User: Which surface of this Bacillota anti-sigma factor antagonist does the nanobody cover?

Target: MENKIEIIDEKEVVISPVGNIDFSNSQVLKKELLRFLEKGYQKFIIDFSEVESIDSSGLGKILLFHKRIKEKKGKLIIKNVKSNYIKNMFELIHLNKVIEIETELN

Starting nanobody: QVQLVESGGGSVQAGGSLRLSCAASGQISSVIFVGWFRQAPGKEREGVAALLIAVDLTYYADSVKGRFTVSLDNAKNTVYLQMNSLKPEDTALYYCAASSRRSIPTLRPSEYDYWGQGTQVTVSA

Expert: It covers the target's N-terminal loop and strand, plus one face of a nearby helix. All structures and outcomes here are predictions, with no measured affinities behind them. Numbering runs sequentially along each chain, not by an antibody scheme.

User: What does Ser103→Tyr + Thr106→Asn do in the binder's CDR3?

Expert: Ser103 grazes target Lys4, Ile5 and Glu6, while Thr106 hydrogen-bonds to target Glu2 through backbone and side chain. Computed binding stays about level, so the start remains the best design so far. Tyr103 rests on Lys4 and Asn106 touches Glu2 without those bonds, while binder Leu52 leaves Ile5. Gains and losses may cancel.

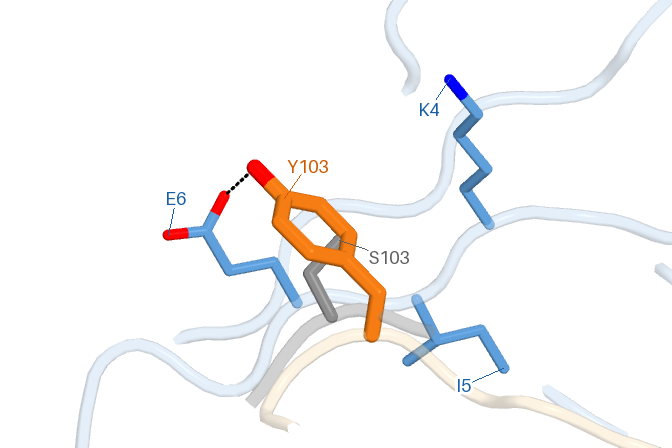
Ser103→Tyr near target Lys4, Ile5 and Glu6, with the old side chain gray, the new orange and target residues blue. Each close-up shows one of several predicted models, with close polar atoms joined by dashes; only those that persist from model to model count as bonds in the text.

User: And Leu57→Val in CDR2?

Expert: Leu57 lies against Lys31, Glu32 and Arg35 on the target helix. The edit is predicted to impair binding, and no reliable complex emerges. Valine may be too short to reach the carbon stems of those charged residues.

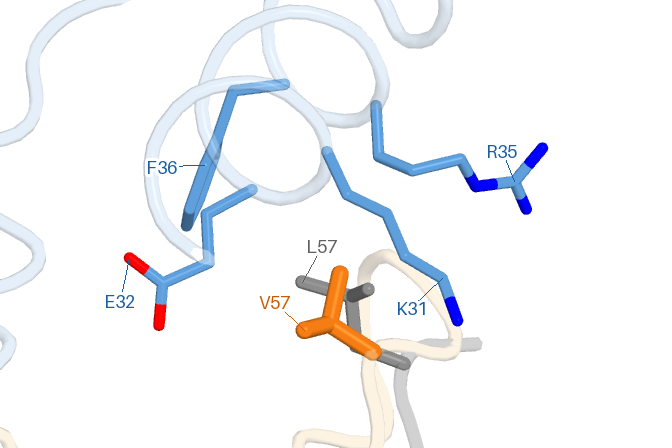
Leu57→Val beside target Lys31, Glu32, Arg35 and Phe36.

User: What about Val55→Met + Arg102→Leu?

Expert: Val55 nestles among target Arg35, Phe36, Lys39 and Tyr41, its backbone bonding to Arg35. Arg102 skims the target strand from Ile5 to Ile8. The pair underperforms in silico and cannot be placed with confidence. Methionine might crowd the site, but either edit could be responsible.

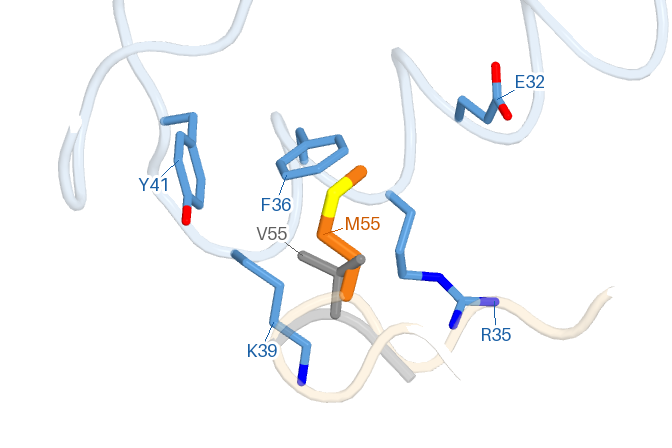
Val55→Met laid onto the earlier pose, near target Arg35, Phe36, Lys39 and Tyr41.

User: How does Leu57→His fare?

Expert: With leucine's helix contact handed to a polar ring, computed binding goes down. The new arrangement is uncertain, though histidine's flat shape may fit poorly.

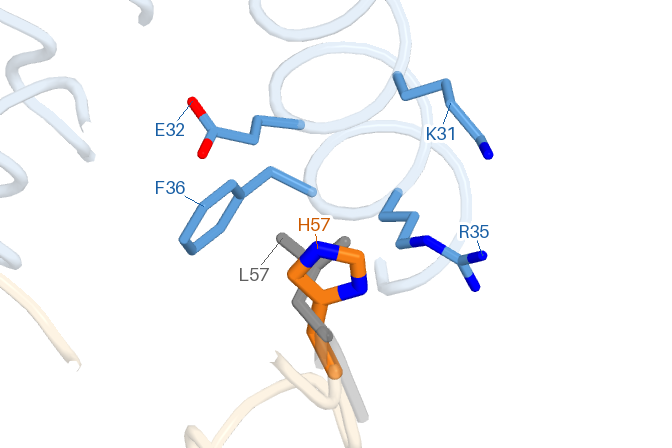
Leu57→His beside target Lys31, Glu32, Arg35 and Phe36.

User: And Leu57→Asp?

Expert: Leucine's target neighbors include positive Lys31 and Arg35 and negative Glu32. Aspartate is disfavored by the calculation, with no dependable contacts to inspect. It probably sacrifices nonpolar packing and may repel Glu32.

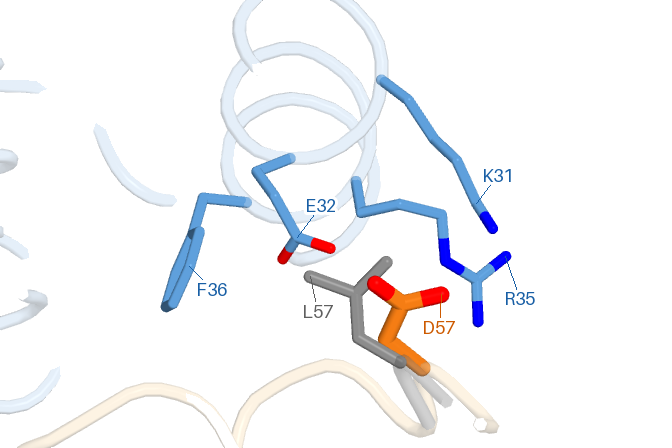
Leu57→Asp beside target Lys31, Glu32, Arg35 and Phe36.

User: What of Leu57→Gln?

Expert: A neutral amide replaces leucine on the same helix patch and is predicted to diminish binding. The pose is unresolved, but the substitutions together suggest that leucine's shape and greasiness both matter.

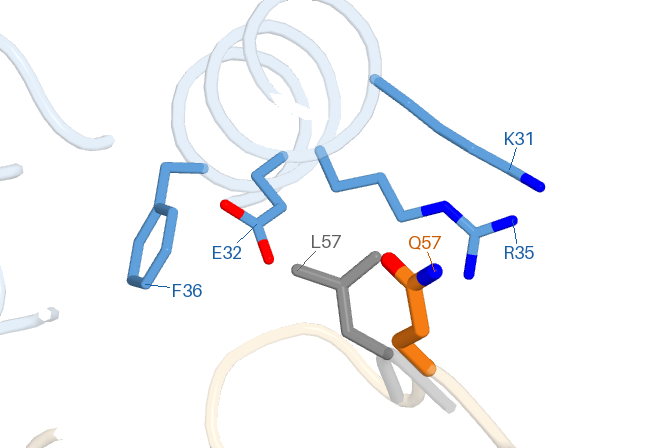
Leu57→Gln beside target Lys31, Glu32, Arg35 and Phe36.

User: What happens with Thr106→Glu?

Expert: Thr106 hydrogen-bonds to target Glu2. The variant underperforms in silico and finds no convincing placement. Repulsion between two glutamates is a plausible cause.

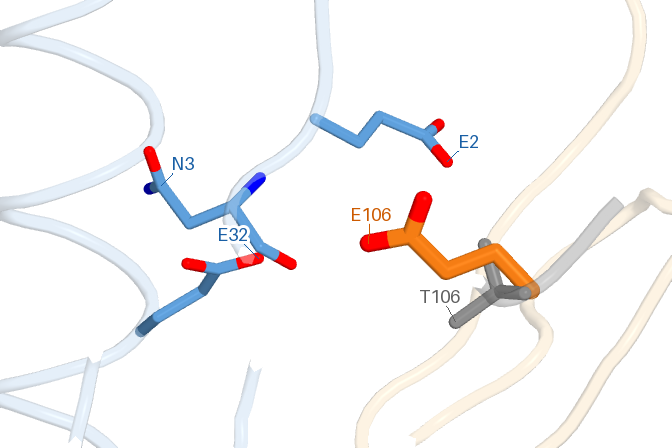
Thr106→Glu near target Glu2, Asn3 and Glu32.

User: And Tyr59→Asn in CDR2?

Expert: Tyr59 hydrogen-bonds to target Glu32. Computed binding goes down, leaving the geometry uncertain. Asparagine can donate hydrogen bonds too, but probably cannot reach as far.

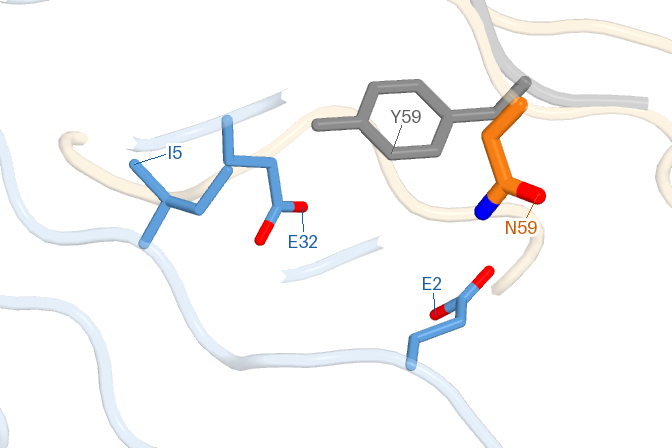
Tyr59→Asn laid onto the earlier pose, near target Glu2, Ile5 and Glu32.

User: How about Leu52→Phe + Leu107→Ile?

Expert: Leu52 touches target Ile5 and Phe36, and Leu107's backbone bonds to target Glu2. The combination is predicted to impair binding and yields no trustworthy pose. The ring could be too bulky, or isoleucine's branching could disturb CDR3; this round cannot separate them.

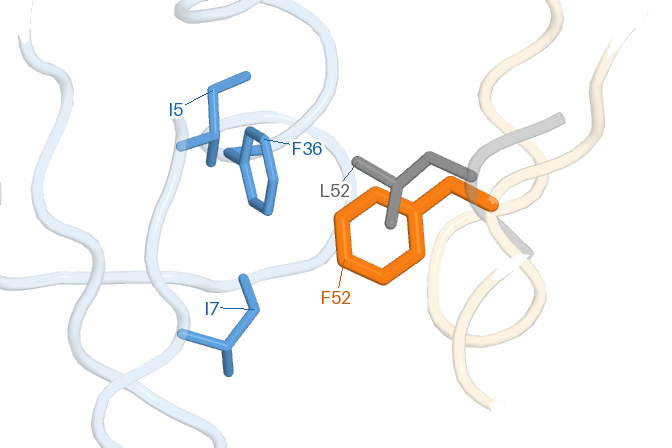
Leu52→Phe near target Ile5, Ile7 and Phe36.

User: What does Tyr59→Gln give?

Expert: It swaps the tyrosine bonded to target Glu32 for an amide longer than asparagine, and is disfavored by the calculation. Its contacts are unclear, but perhaps neither amide matches the ring's rigid reach.

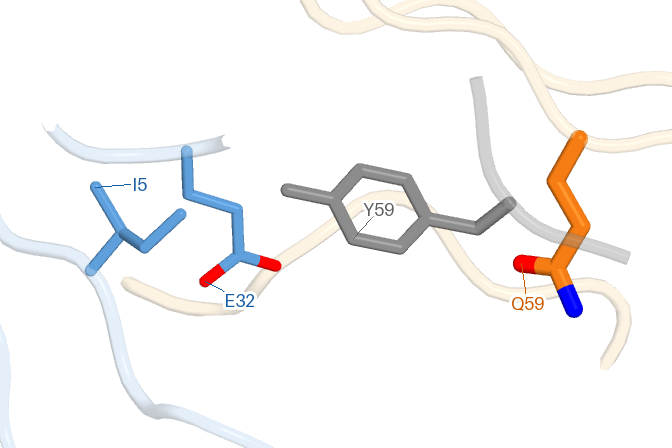
Tyr59→Gln near target Ile5 and Glu32.

User: And Leu52→Ile + Arg102→Leu?

Expert: Leu52 meets target Ile5 and Phe36, while Arg102 brushes the target strand. Computed binding goes down, without a settled pose. Both pairs containing Arg102→Leu do worse, which casts suspicion on that edit without isolating it.

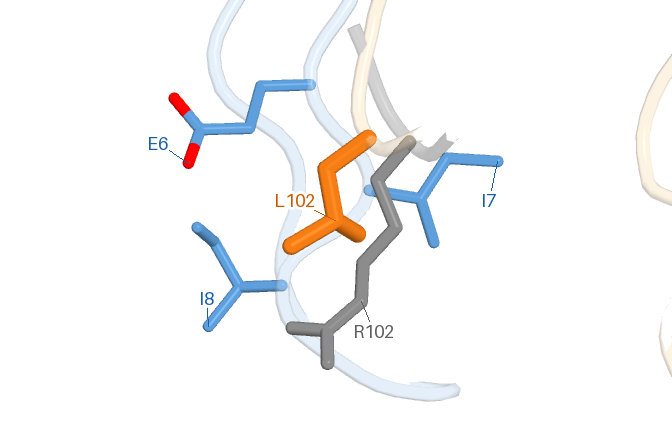
Arg102→Leu laid onto the earlier pose, near target Glu6, Ile7 and Ile8.

User: What about Leu107→Asp?

Expert: Leu107 holds target Glu2 through its backbone. Predicted binding is essentially unchanged, so the start is still the best design so far. Asp107 leans on target Met1 instead, suggesting that leucine's side chain contributes little here.

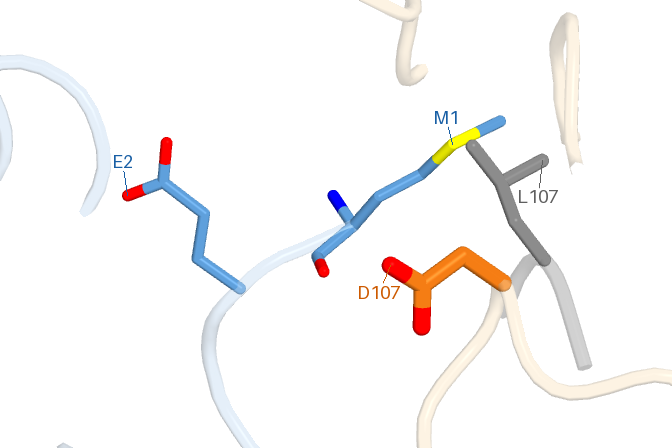
Leu107→Asp near target Met1 and Glu2.

User: How does Ser30→Arg + Pro105→Arg fare?

Expert: Ser30, in CDR1, has no stable target contact, and Pro105 rests on target Glu2. The pair is predicted to boost binding greatly and becomes the best design so far.

Arg105 hydrogen-bonds to Glu2's backbone, lies along target Glu2 and Lys4, and forms a salt bridge with target Glu50. Binder Ile104 gains a backbone-to-backbone hydrogen bond with target Ile5, although binder Leu52 loses touch with Ile5. Arg30 finds no steady partner. A long, positive side chain at 105 suits this acidic neighborhood, and removing proline may free the loop to pair with the strand. That makes Arg105 the likelier contributor, though neither edit is tested alone.

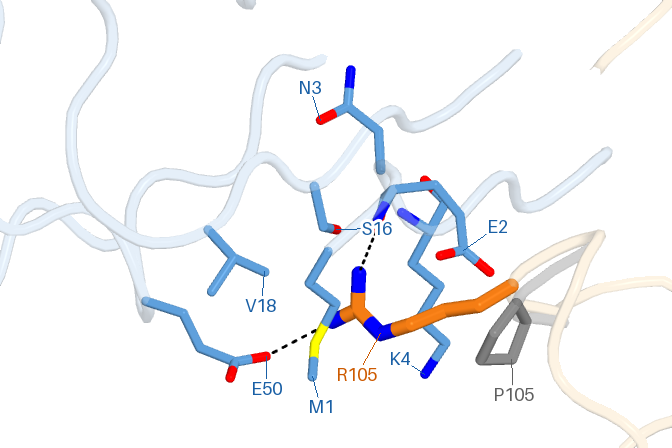
Pro105→Arg near target Glu2, Lys4, Val18 and Glu50.

User: On that background, what does Leu52→Ile + Ala54→Ile do?

Expert: Leu52 now touches target Phe36, while Ala54 has no lasting contact. The variant outperforms the best design so far in silico, and both edits carry forward. Ile52 shifts to target Ile5, and Ile54 just reaches target Lys39 and Tyr41. Together they may fit the nonpolar surface better. Ile52 also appears in an earlier, disfavored pair, so its company seems to matter.

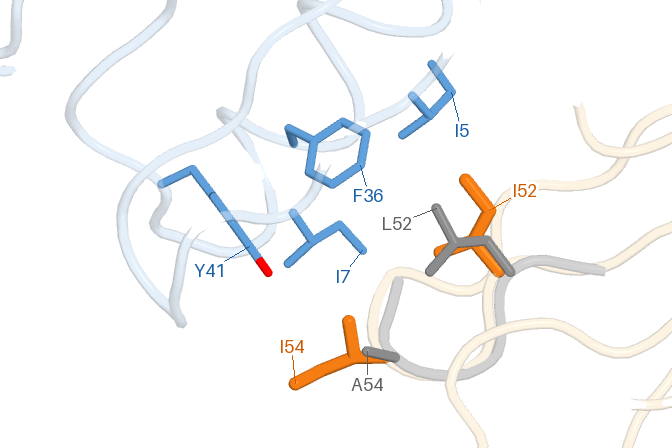
Leu52→Ile + Ala54→Ile near target Ile5, Ile7, Phe36 and Tyr41.

User: And Ile104→Phe?

Expert: Ile104 pairs with target Ile5 backbone to backbone. The edit is predicted to improve binding and is kept. Phe104 preserves that bond and lays its ring on target Ile5 and Ile7, probably burying more hydrophobic surface. Binder Tyr59 gains contact with target Glu2, and binder Thr106 gains a hydrogen bond to it. Meanwhile binder Ile52 and Val55 stop packing against target Ile5 and Arg35, respectively.

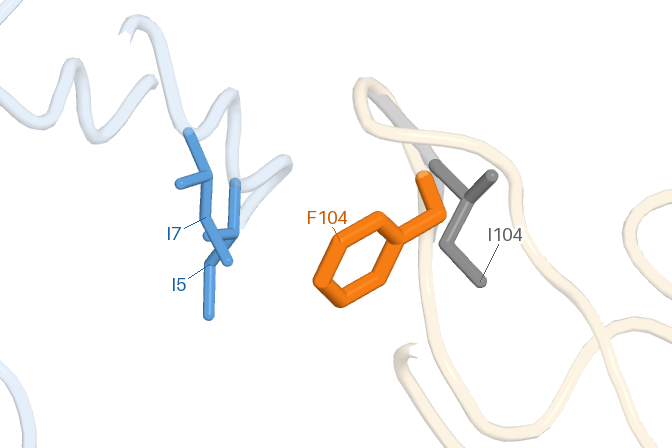
Ile104→Phe beside target Ile5 and Ile7.

User: What about Leu57→Gln + Arg105→His?

Expert: Leu57 still covers target Lys31, Glu32 and Arg35. Arg105 touches target Glu2 and Lys4 and bonds to Glu2's backbone, though its salt bridge no longer appears. The pair is disfavored by the calculation and dropped. Both new residues keep their predecessors' packing partners, but His105 lacks the hydrogen bond, perhaps because it is shorter. Binder Tyr59 leaves Glu2, while binder Val55 regains Arg35. Since Leu57→Gln alone does worse on the starting design, histidine cannot be singled out.

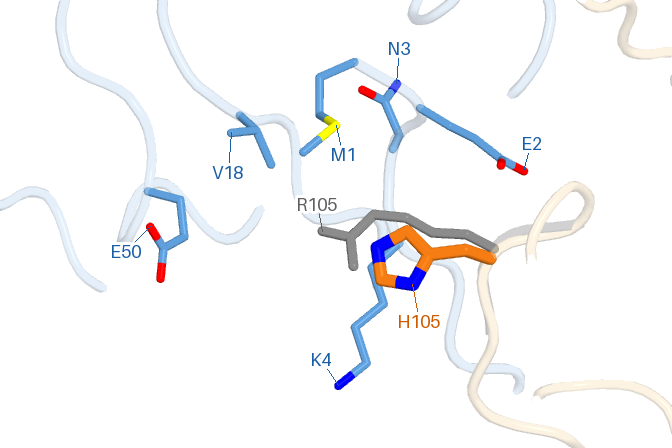
Arg105→His near target Glu2, Lys4, Val18 and Glu50.

User: Which design comes out best overall?

Expert: The one carrying Ser30→Arg + Leu52→Ile + Ala54→Ile + Ile104→Phe + Pro105→Arg. It far outperforms the start in silico, with a confidently modelled interface.

Final nanobody: QVQLVESGGGSVQAGGSLRLSCAASGQISRVIFVGWFRQAPGKEREGVAALIIIVDLTYYADSVKGRFTVSLDNAKNTVYLQMNSLKPEDTALYYCAASSRRSFRTLRPSEYDYWGQGTQVTVSA

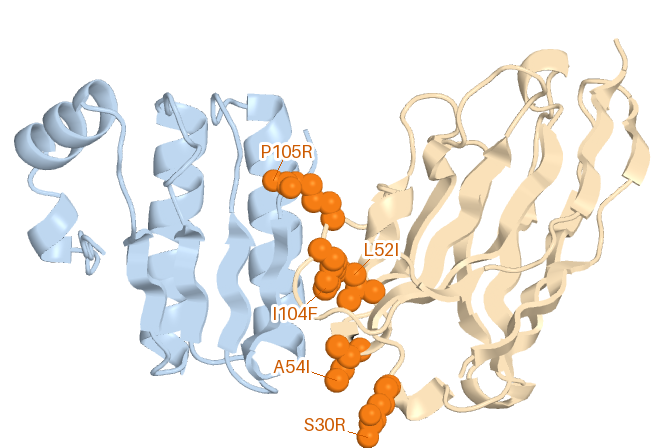
The whole final complex, with the target pale blue, the binder pale orange and side chains that differ from the start as orange spheres.

User: What does this target want from a binder?

Expert: The predictions favor a CDR3 that runs along the target's first strand, with the backbones of binder Arg102 and Phe104 paired to target Ile7 and Ile5. They favor an aromatic ring at 104 over those isoleucines and, less certainly, a long, positive hydrogen-bond donor at 105. Binder Thr106 and the backbone of 107 hold target Glu2.

Against the helix, they favor keeping compact, nonpolar Val55 by target Phe36 and Lys39, the Asp56 backbone bonded to target Arg35, Leu57 across the charged residues' stems, and Tyr59 reaching target Glu32.

They argue against shorter or polar replacements at binder position 57, amides at 59 and glutamate at 106. Met55, Phe52, Leu102, His105 and Ile107 in the binder deserve caution, though each appears only in paired edits.